A nanobody on an MmcQ/YjbR family protein: swaps at the three binding loops

The target is an MmcQ/YjbR family DNA-binding protein from Paracoccaceae, and the sequence here may be one domain of it. The binder is a nanobody, a single antibody domain that reaches its target mainly through three loops, CDR1, CDR2 and CDR3. All structures and outcomes below are computed, not measured: each effect rests on how a structure prediction model rates the interface. Residues are numbered sequentially along each chain.

Target sequence: MQTTLSDMFARLIDTHCATLPGAVAEQPFGPDTQVWKIGGRMFAAHTRGANGVSVKCADGATAQRLIQTRKAISAPYLKRGGWVMFLWENTRPEELRWRLTDSYMIVRSGLPCERQAELPPPPPIRGRAAGA

Starting nanobody sequence: QVQLVESGGGLVQAEGSLRLSCLVSGDALWHFPVGWYRQAPGKQREFVARIQSSGRTEYADSVRGRFTISKDNSKKTLYLQMGSLQPEDTAVYYCRLALIISYWGQGTQVTVSS

The two are predicted to dock like this:
């Protein structure tokens, strides 16, 4: 029996996020939605059976640009704070990994400096795909 | 904002049929799983059926073969076609949308008389 496309991408997202230093997975909203956090703040979320993953952008202008160029859609319940949802059908696996890392770095860099210092060192920013 | 509105409940004789509808706000049916749950008096809310953004369906064993979940994205509507209804199907039926958090409708009562 074929594993759903959603299950394949959920595994890709979780595998990648688990490599990000200090990232932890939680299910604060129930068993269907995996939330990835750094320093207690969410940087990615995906729901089993949905067709995308929600991530944080640097700002609202960046999020708007991604939506306008159809690289992402608006995150329906995360309209504030520069959140977008990247769809499986529109995003290559390599770009998803980059977007997850980018969101992690954005959220991590927004933590108080003292809290950032308590986390493991961030990953190197090498080979990163161009953002929106 | 997310809104879910169920309709189509009512009183029906055993072995009868009924079709429930749930109007789902926005584009959520395109991107997120939606489903039906039910709660009989004095019991916990239980899963009935779910349809994923892809259209793949899942059913509880108690309703497999009797109920059919479907959706029409252009009409923003989720459906539950219930056939071969039995008194044990009597419950309040709820539409559920699984975003980051779950959104639930107000429920629609289904009563199956013998």
């Amino acid at each position: 029996m074929q594993t759903t496309l959603s299950d394949m991408f959920a595994r890709l997202i979780d595998t990648h996020c688990a490599t990000l230093p200090g990232a932890v997975a939680e299910q604060p909203f129930g068993p269907d939605t995996q939330v990835w956090k750094i320093g207690g703040r969410m940087f990615a979320a995906h729901t089993r059976g949905a067709n995308g993953v929600s991530v944080k952008c640097a700002d609202g202008a960046t999020a708007q640009r991604l939506i306008q160029t159809r690289k992402a859609i608006s995150a329906p319940y995360l309209k504030r704070g520069g959140w977008v949802m990247f769809l499986w059908e529109n995003t290559r696996p390599e770009e998803l990994r980059w977007r997850l890392t980018d969101s992690y770095m954005i959220v991590r860099s927004g933590l108080p400096c003292e809290r950032q210092a308590e986390l493991p060192p961030p990953p190197p920013i090498r080979g990163r795909a161009a953002g929106a | 904002q997310v809104q879910l509105v169920e309709s189509g409940g009512g009183l029906v004789q055993a072995e009868g049929s009924l079709r429930l509808s749930c109007l789902v706000s926005g584009d959520a049916l395109w991107h997120f799983p939606v489903g039906w749950y039910r709660q009989a008096p004095g019991k916990q809310r239980e899963f009935v059926a779910r349809i994923q953004s892809s259209g793949r369906t899942e059913y509880a064993d108690s309703v497999r073969g009797r109920f059919t979940i479907s959706k029409d994205n252009s009409k923003k509507t989720l459906y539950l076609q219930m056939g071969s209804l039995q008194p044990e199907d009597t419950a309040v039926y709820y539409c559920r949308l699984a975003l980051i958090i779950s959104y639930w409708g107000q429920g629609t009562q289904v009563t199956v008389s013998s």

In the modelled complex, CDR1 lies over a mostly nonpolar patch. The binder's Phe32 packs against the target's Ala50, Pro76 and Met85, Pro33 sits on Thr47, Gly49 and Ala50, and His31 hydrogen-bonds to Asn51 and packs on Ile73 and Leu87. In CDR2, Ser53 pairs backbone to backbone with the target's Gly49, while Arg56 rests on Thr4 at one side. CDR3 brings a salt bridge from Arg96 to the target's Asp32, then a greasy run: Leu99 on Tyr77, Ile100 on Phe29 and Ala45, and Ile101 on Phe29. This starting nanobody is the first reference. Each design changes one or two residues of the current reference and is compared with it.

The first swap is R96D, in CDR3. Arg96 holds the salt bridge to the target's Asp32, and the swap replaces its positive charge with a negative one. The design is a much poorer predicted binder, so the reference stays. The model finds no reliable placement for Asp96. The likely reason is charge: an acid now faces an acid.

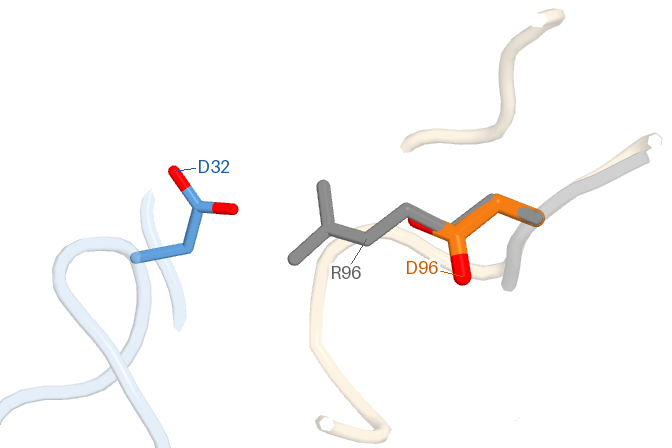
R96D in CDR3, with the old side chain in gray, the new one in orange and the target's Asp32 in blue, the variant laid onto the earlier design's pose. Dashes in these pictures mark polar contacts in a single prediction; the discussion ignores those that don't recur across predictions.

The next design joins P33Y in CDR1 to S53R in CDR2. Pro33 packs on the target's Thr47, Gly49 and Ala50. Ser53 pairs with Gly49 through its backbone, and its side chain hydrogen-bonds to the backbone of Gly49 and Asn51. By the model, this pair is far less likely to bind, and the reference is kept. Neither new residue settles into a trustworthy position. Both are much larger than what they replace, so crowding is a plausible cause, though the two effects cannot be separated.

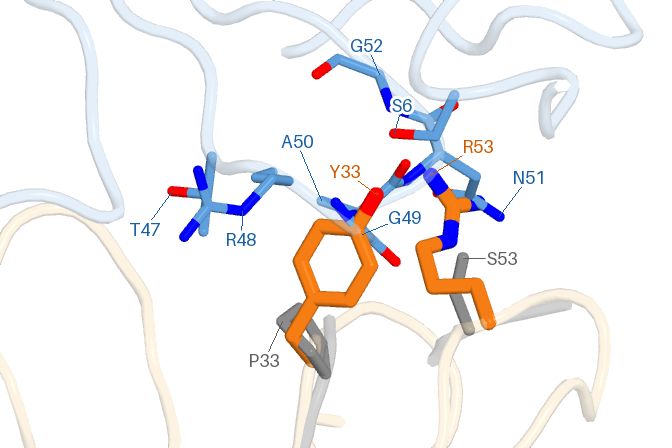
P33Y and S53R beside the target's Thr47, Gly49, Ala50 and Asn51, laid onto the earlier design's pose.

Two neighbors in CDR3 change next: L99W and I100R. Leu99 packs on the target's Tyr77 while its backbone hydrogen-bonds to Thr33 and Thr47; Ile100 packs on Phe29 and Ala45. The combination is predicted to be damaging, and the reference does not move. The contacts of Trp99 and Arg100 cannot be read with confidence. A charged arginine is probably a poor match for the nonpolar surroundings of position 100, but tryptophan may share the blame.

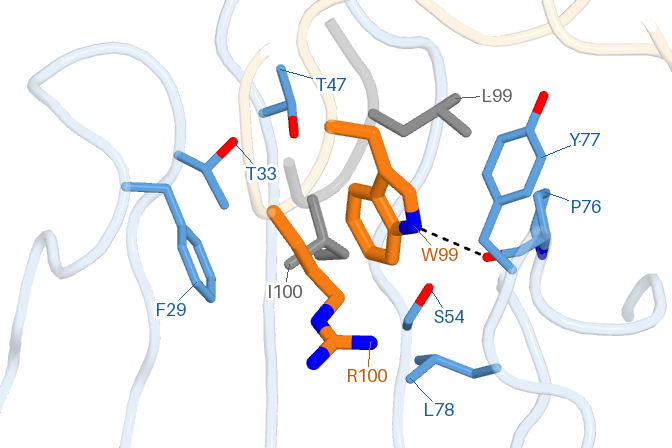
L99W and I100R near the target's Phe29, Thr33, Thr47 and Tyr77.

The following design returns to the same two loops with S53A and L99M, starting from the serine and leucine contacts just described. It is a better predicted binder and becomes the new reference. Ala53 gives up the side-chain hydrogen bonds but keeps the backbone pairing with the target's Gly49 and still packs on Ala50 and Asn51. Met99 keeps both backbone hydrogen bonds and adds Pro76 to its packing on Tyr77. The extra nonpolar contact may help, but the gain belongs to the pair.

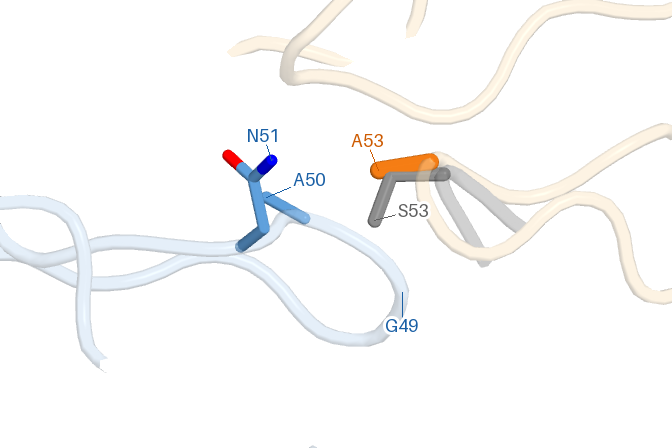
S53A in CDR2, facing the target's Gly49, Ala50 and Asn51.

I101E stands alone, near the end of CDR3. Ile101 packs on the target's Phe29, and the swap puts a charged side chain in place of a nonpolar one. The model predicts it to be advantageous, so Glu101 is carried forward. Glu101 still packs on Phe29, and the binder's Phe32 picks up contact with Pro76. These contacts do not clearly explain why glutamate should be favored.

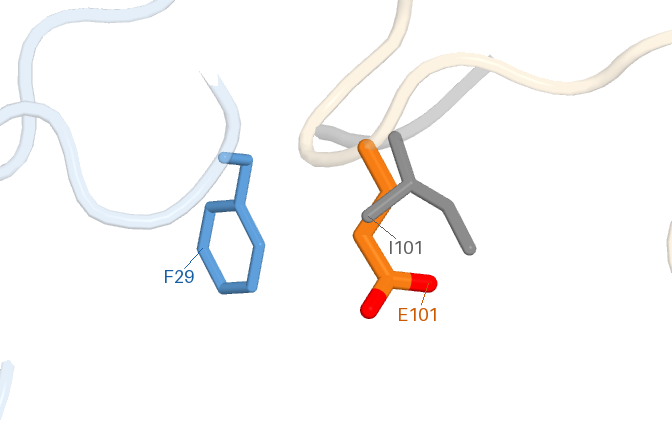
I101E in CDR3 against the target's Phe29.

Now H31Y in CDR1 is combined with M99S in CDR3. In the current reference, His31 hydrogen-bonds to the target's Asn51, pairs with it through the backbone, and packs on Ile73, Met85 and Leu87. Met99 packs on Tyr77. Together the swaps make a poorer predicted binder, and the reference remains. Tyr31 keeps the backbone pairing but loses the other hydrogen bond and the contact with Met85. Ser99 keeps its backbone hydrogen bonds but no longer packs on Tyr77, and neighboring Ile100 loses a backbone hydrogen bond to Thr33. Serine's small, polar side chain probably offers too little nonpolar surface, though tyrosine may also contribute.

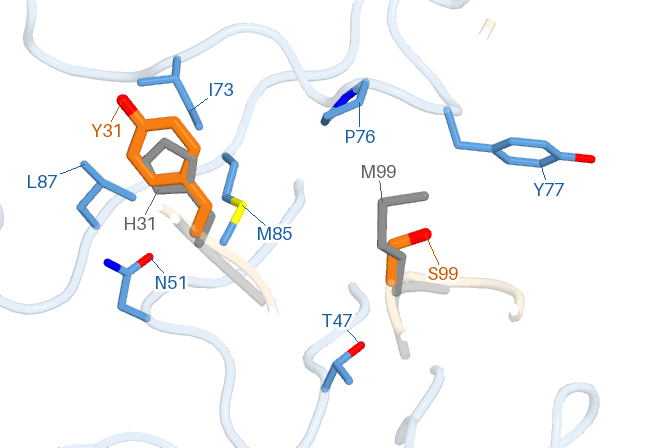
H31Y and M99S near the target's Asn51, Ile73, Tyr77, Met85 and Leu87.

G26L tests the start of CDR1, where Gly26 only grazes the target's Tyr77. The swap adds a bulky nonpolar side chain where there was none. It is predicted to be strongly damaging, and glycine stays. Leu26 has no dependable position in the model. Added bulk may be the problem, since glycine's small size leaves room that leucine would fill.

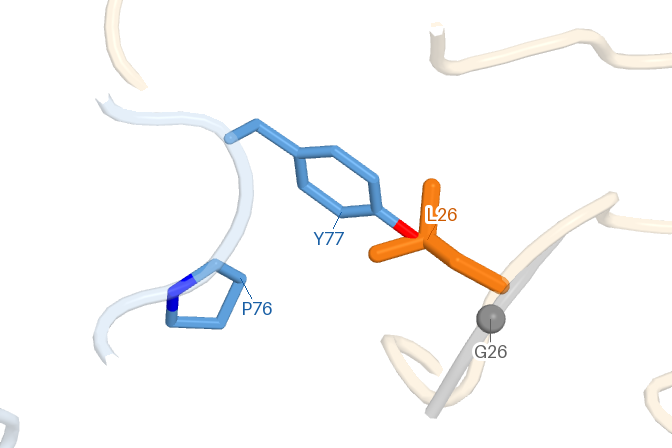
G26L near the target's Pro76 and Tyr77, laid onto the earlier design's pose.

A smaller side chain at the same place, G26S, comes with S102D at the end of CDR3. Gly26 has its slight touch on Tyr77; Ser102 has no lasting contact with the target. This design is far less likely to bind, by the model, and neither swap is kept. Both new residues are placed too uncertainly to interpret, and the old contacts do not explain so large a drop.

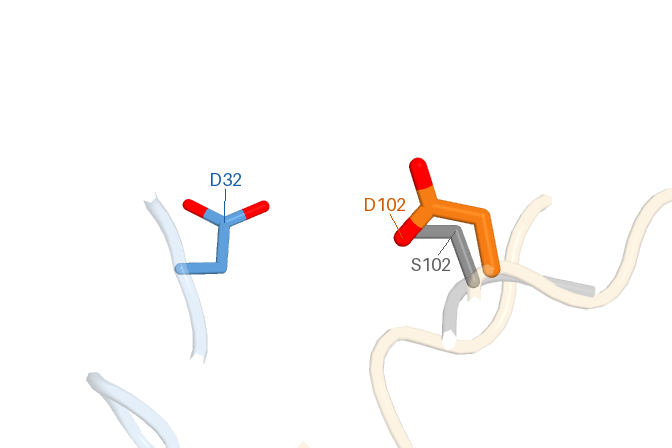
S102D in CDR3, shown with the target's Asp32 and laid onto the earlier design's pose.

G26D is then paired with A53G. Gly26 still makes only that light contact, while Ala53 pairs with the target's Gly49 and packs on Ala50 and Asn51. The result is a poorer predicted binder, and the reference holds. Asp26 brushes Pro76 instead of Tyr77. Gly53 keeps the backbone pairing and gains a backbone hydrogen bond to Asn51, but its packing is gone. Elsewhere, Trp30 loses its hydrogen bond to Asn51, Pro33 its contact with Thr47, and Gln52 its contact with Gly49. Losing alanine's small nonpolar side chain may matter, but Asp26 could be responsible too.

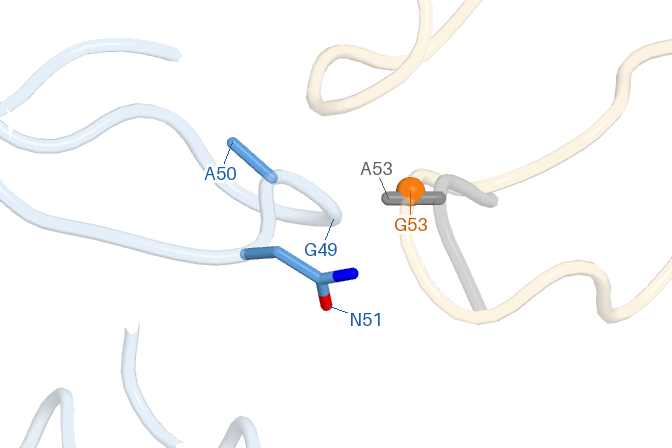
A53G in CDR2, facing the target's Gly49, Ala50 and Asn51.

The next pair enlarges two contact residues: F32W and A53V. Phe32 packs on the target's Ala50, Pro76 and Met85, and Ala53 on Ala50 and Asn51. By the model's estimate this is a much poorer binder, and the reference is unchanged. No firm contacts can be assigned to Trp32 or Val53. The added size may not fit, at one position or both.

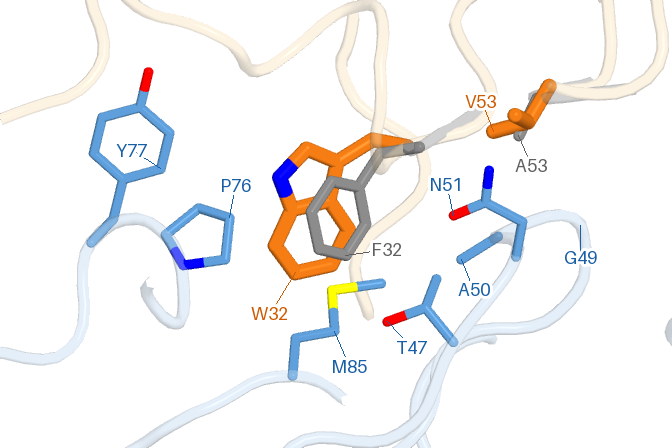
F32W and A53V near the target's Ala50, Asn51, Pro76 and Met85, laid onto the earlier design's pose.

F32L takes the opposite course, replacing the aromatic ring with a smaller nonpolar side chain, and it arrives with G26Q. The old residues are the Phe32 just described and Gly26 with its faint touch on Tyr77. The pair is predicted to be severely damaging, so both original residues stay. The model cannot place either newcomer convincingly. Loss of the ring is one possible cause; a longer side chain at position 26 is another.

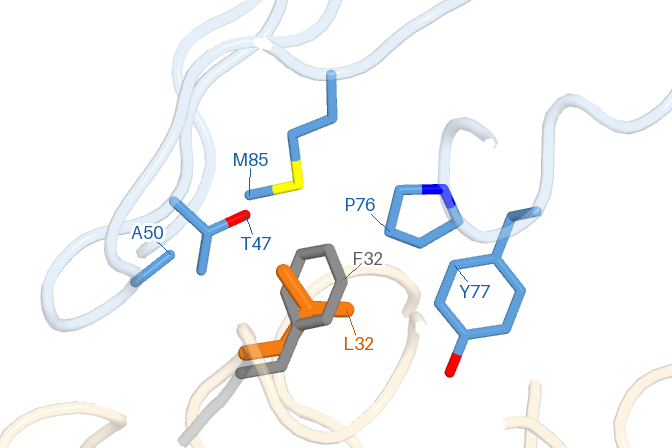
F32L in CDR1 near the target's Ala50, Pro76, Tyr77 and Met85.

P33K, on its own, puts a long, positively charged side chain where Pro33 packs on the target's Thr47, Gly49 and Ala50. The swap makes binding far less likely, by the model, and proline is retained. Lys33 finds no settled pose. Its length and charge probably suit this small, largely uncharged contact area poorly.

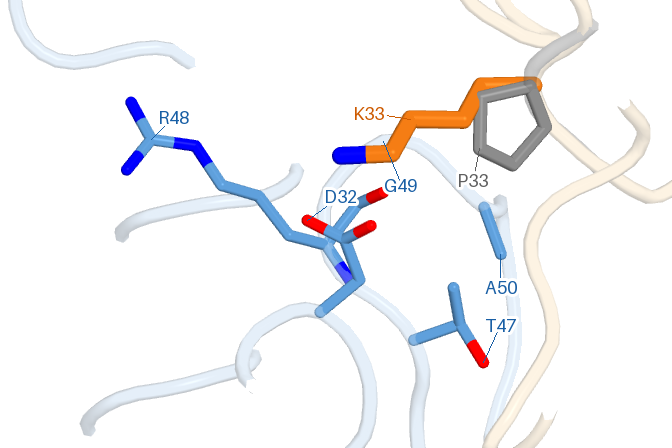
P33K near the target's Thr47, Gly49 and Ala50, laid onto the earlier design's pose.

CDR3 changes again with A98P and I100L. Ala98 lies lightly against the target's Asp32 and Thr47. Ile100 packs on Phe29, and its backbone hydrogen-bonds to Thr33. The design is a better predicted binder, and both swaps enter the reference. Pro98 packs more firmly on Asp32 and Thr47. Leu100 gives up the hydrogen bond to Thr33 but keeps Phe29 and adds Met42 and Tyr77. Broader nonpolar contact is the likely benefit, with the credit shared between the two.

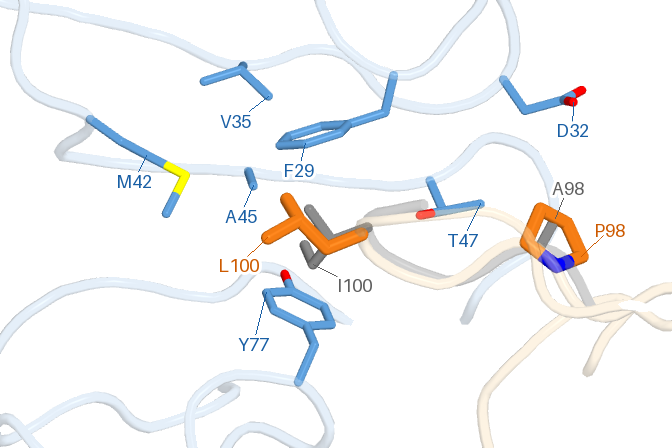
A98P and I100L among the target's Phe29, Asp32, Met42, Thr47 and Tyr77.

F32I is joined to A53G. In the updated reference, Phe32 packs on the target's Thr47, Ala50, Pro76, Tyr77 and Met85; Ala53 keeps its pairing with Gly49 and its packing on Ala50 and Asn51. The design is predicted to bind much more poorly, and it is set aside. Neither Ile32 nor Gly53 has a clear placement. Isoleucine lacks the aromatic ring, a plausible loss in so well-packed a spot, but glycine may add to the harm.

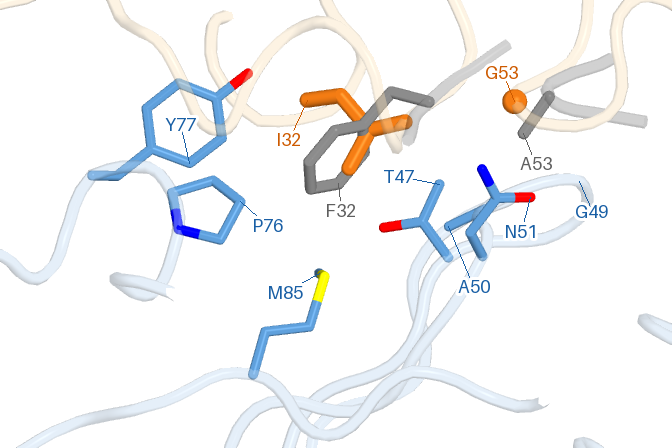
F32I and A53G near the target's Thr47, Ala50, Asn51, Pro76, Tyr77 and Met85.

R56V in CDR2 is combined with E101F in CDR3. Arg56 packs on the target's Thr4, and Glu101 on Phe29. The pair is predicted to be tolerated, with essentially no change, and the reference stays in place. Val56 loses its hold on Thr4, while Phe101 still packs on Phe29. Contact with Thr4 may therefore count for little, although a loss at one position could be hiding a gain at the other.

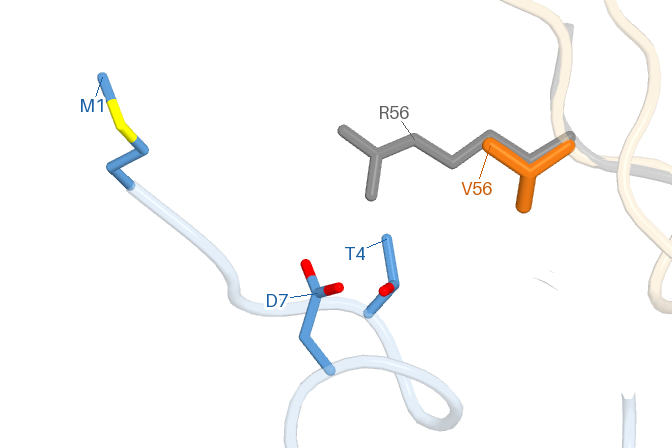
R56V in CDR2 near the target's Met1, Thr4 and Asp7.

The best design overall is the reference that took in A98P and I100L, on top of S53A, L99M and I101E. It is a far better predicted binder than the starting nanobody, though the model is only moderately confident in its interface.

Final nanobody sequence: QVQLVESGGGLVQAEGSLRLSCLVSGDALWHFPVGWYRQAPGKQREFVARIQASGRTEYADSVRGRFTISKDNSKKTLYLQMGSLQPEDTAVYYCRLPMLESYWGQGTQVTVSS

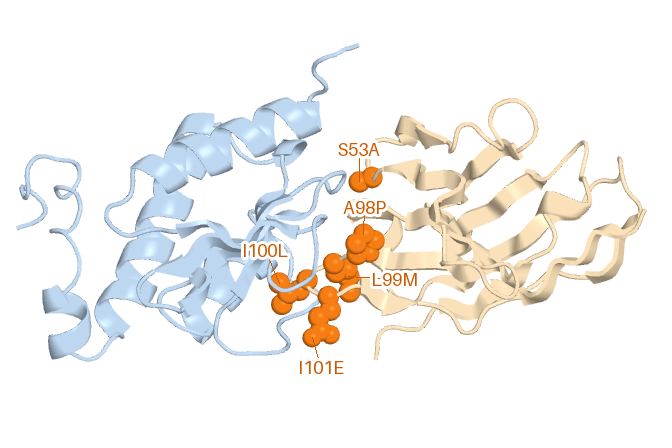
The whole final complex, with the target in pale blue, the binder in pale orange and the side chains that differ from the start as orange spheres.

What this target wants, as far as the predictions go, is a snug nonpolar contact with one well-placed positive charge. That charge is Arg96, opposite the target's Asp32; reversing it is strongly disfavored. In CDR1, the predictions favor Phe32 over the larger tryptophan and the ring-free leucine and isoleucine, though each of those came with a second swap. Pro33 looks best left alone: lysine fails there by itself, and tyrosine fails in company. Gly26 should probably stay glycine, since leucine alone is strongly disfavored and every other replacement sits in a losing pair.

Position 53 favors something small. Alanine appears in the improved designs, while glycine, valine and arginine appear only in poorer ones, always with a partner. In CDR3, the predictions favor nonpolar side chains at 98, 99 and 100, where proline, methionine and leucine meet Asp32, Thr47, Phe29, Met42, Pro76 and Tyr77. Serine at 99 and arginine at 100 are best avoided, with the caution that neither was tried alone. Position 101 is more permissive: glutamate is favored over isoleucine, and phenylalanine is tolerated alongside R56V. Position 56, at the edge, seems the freest of the contacts tried.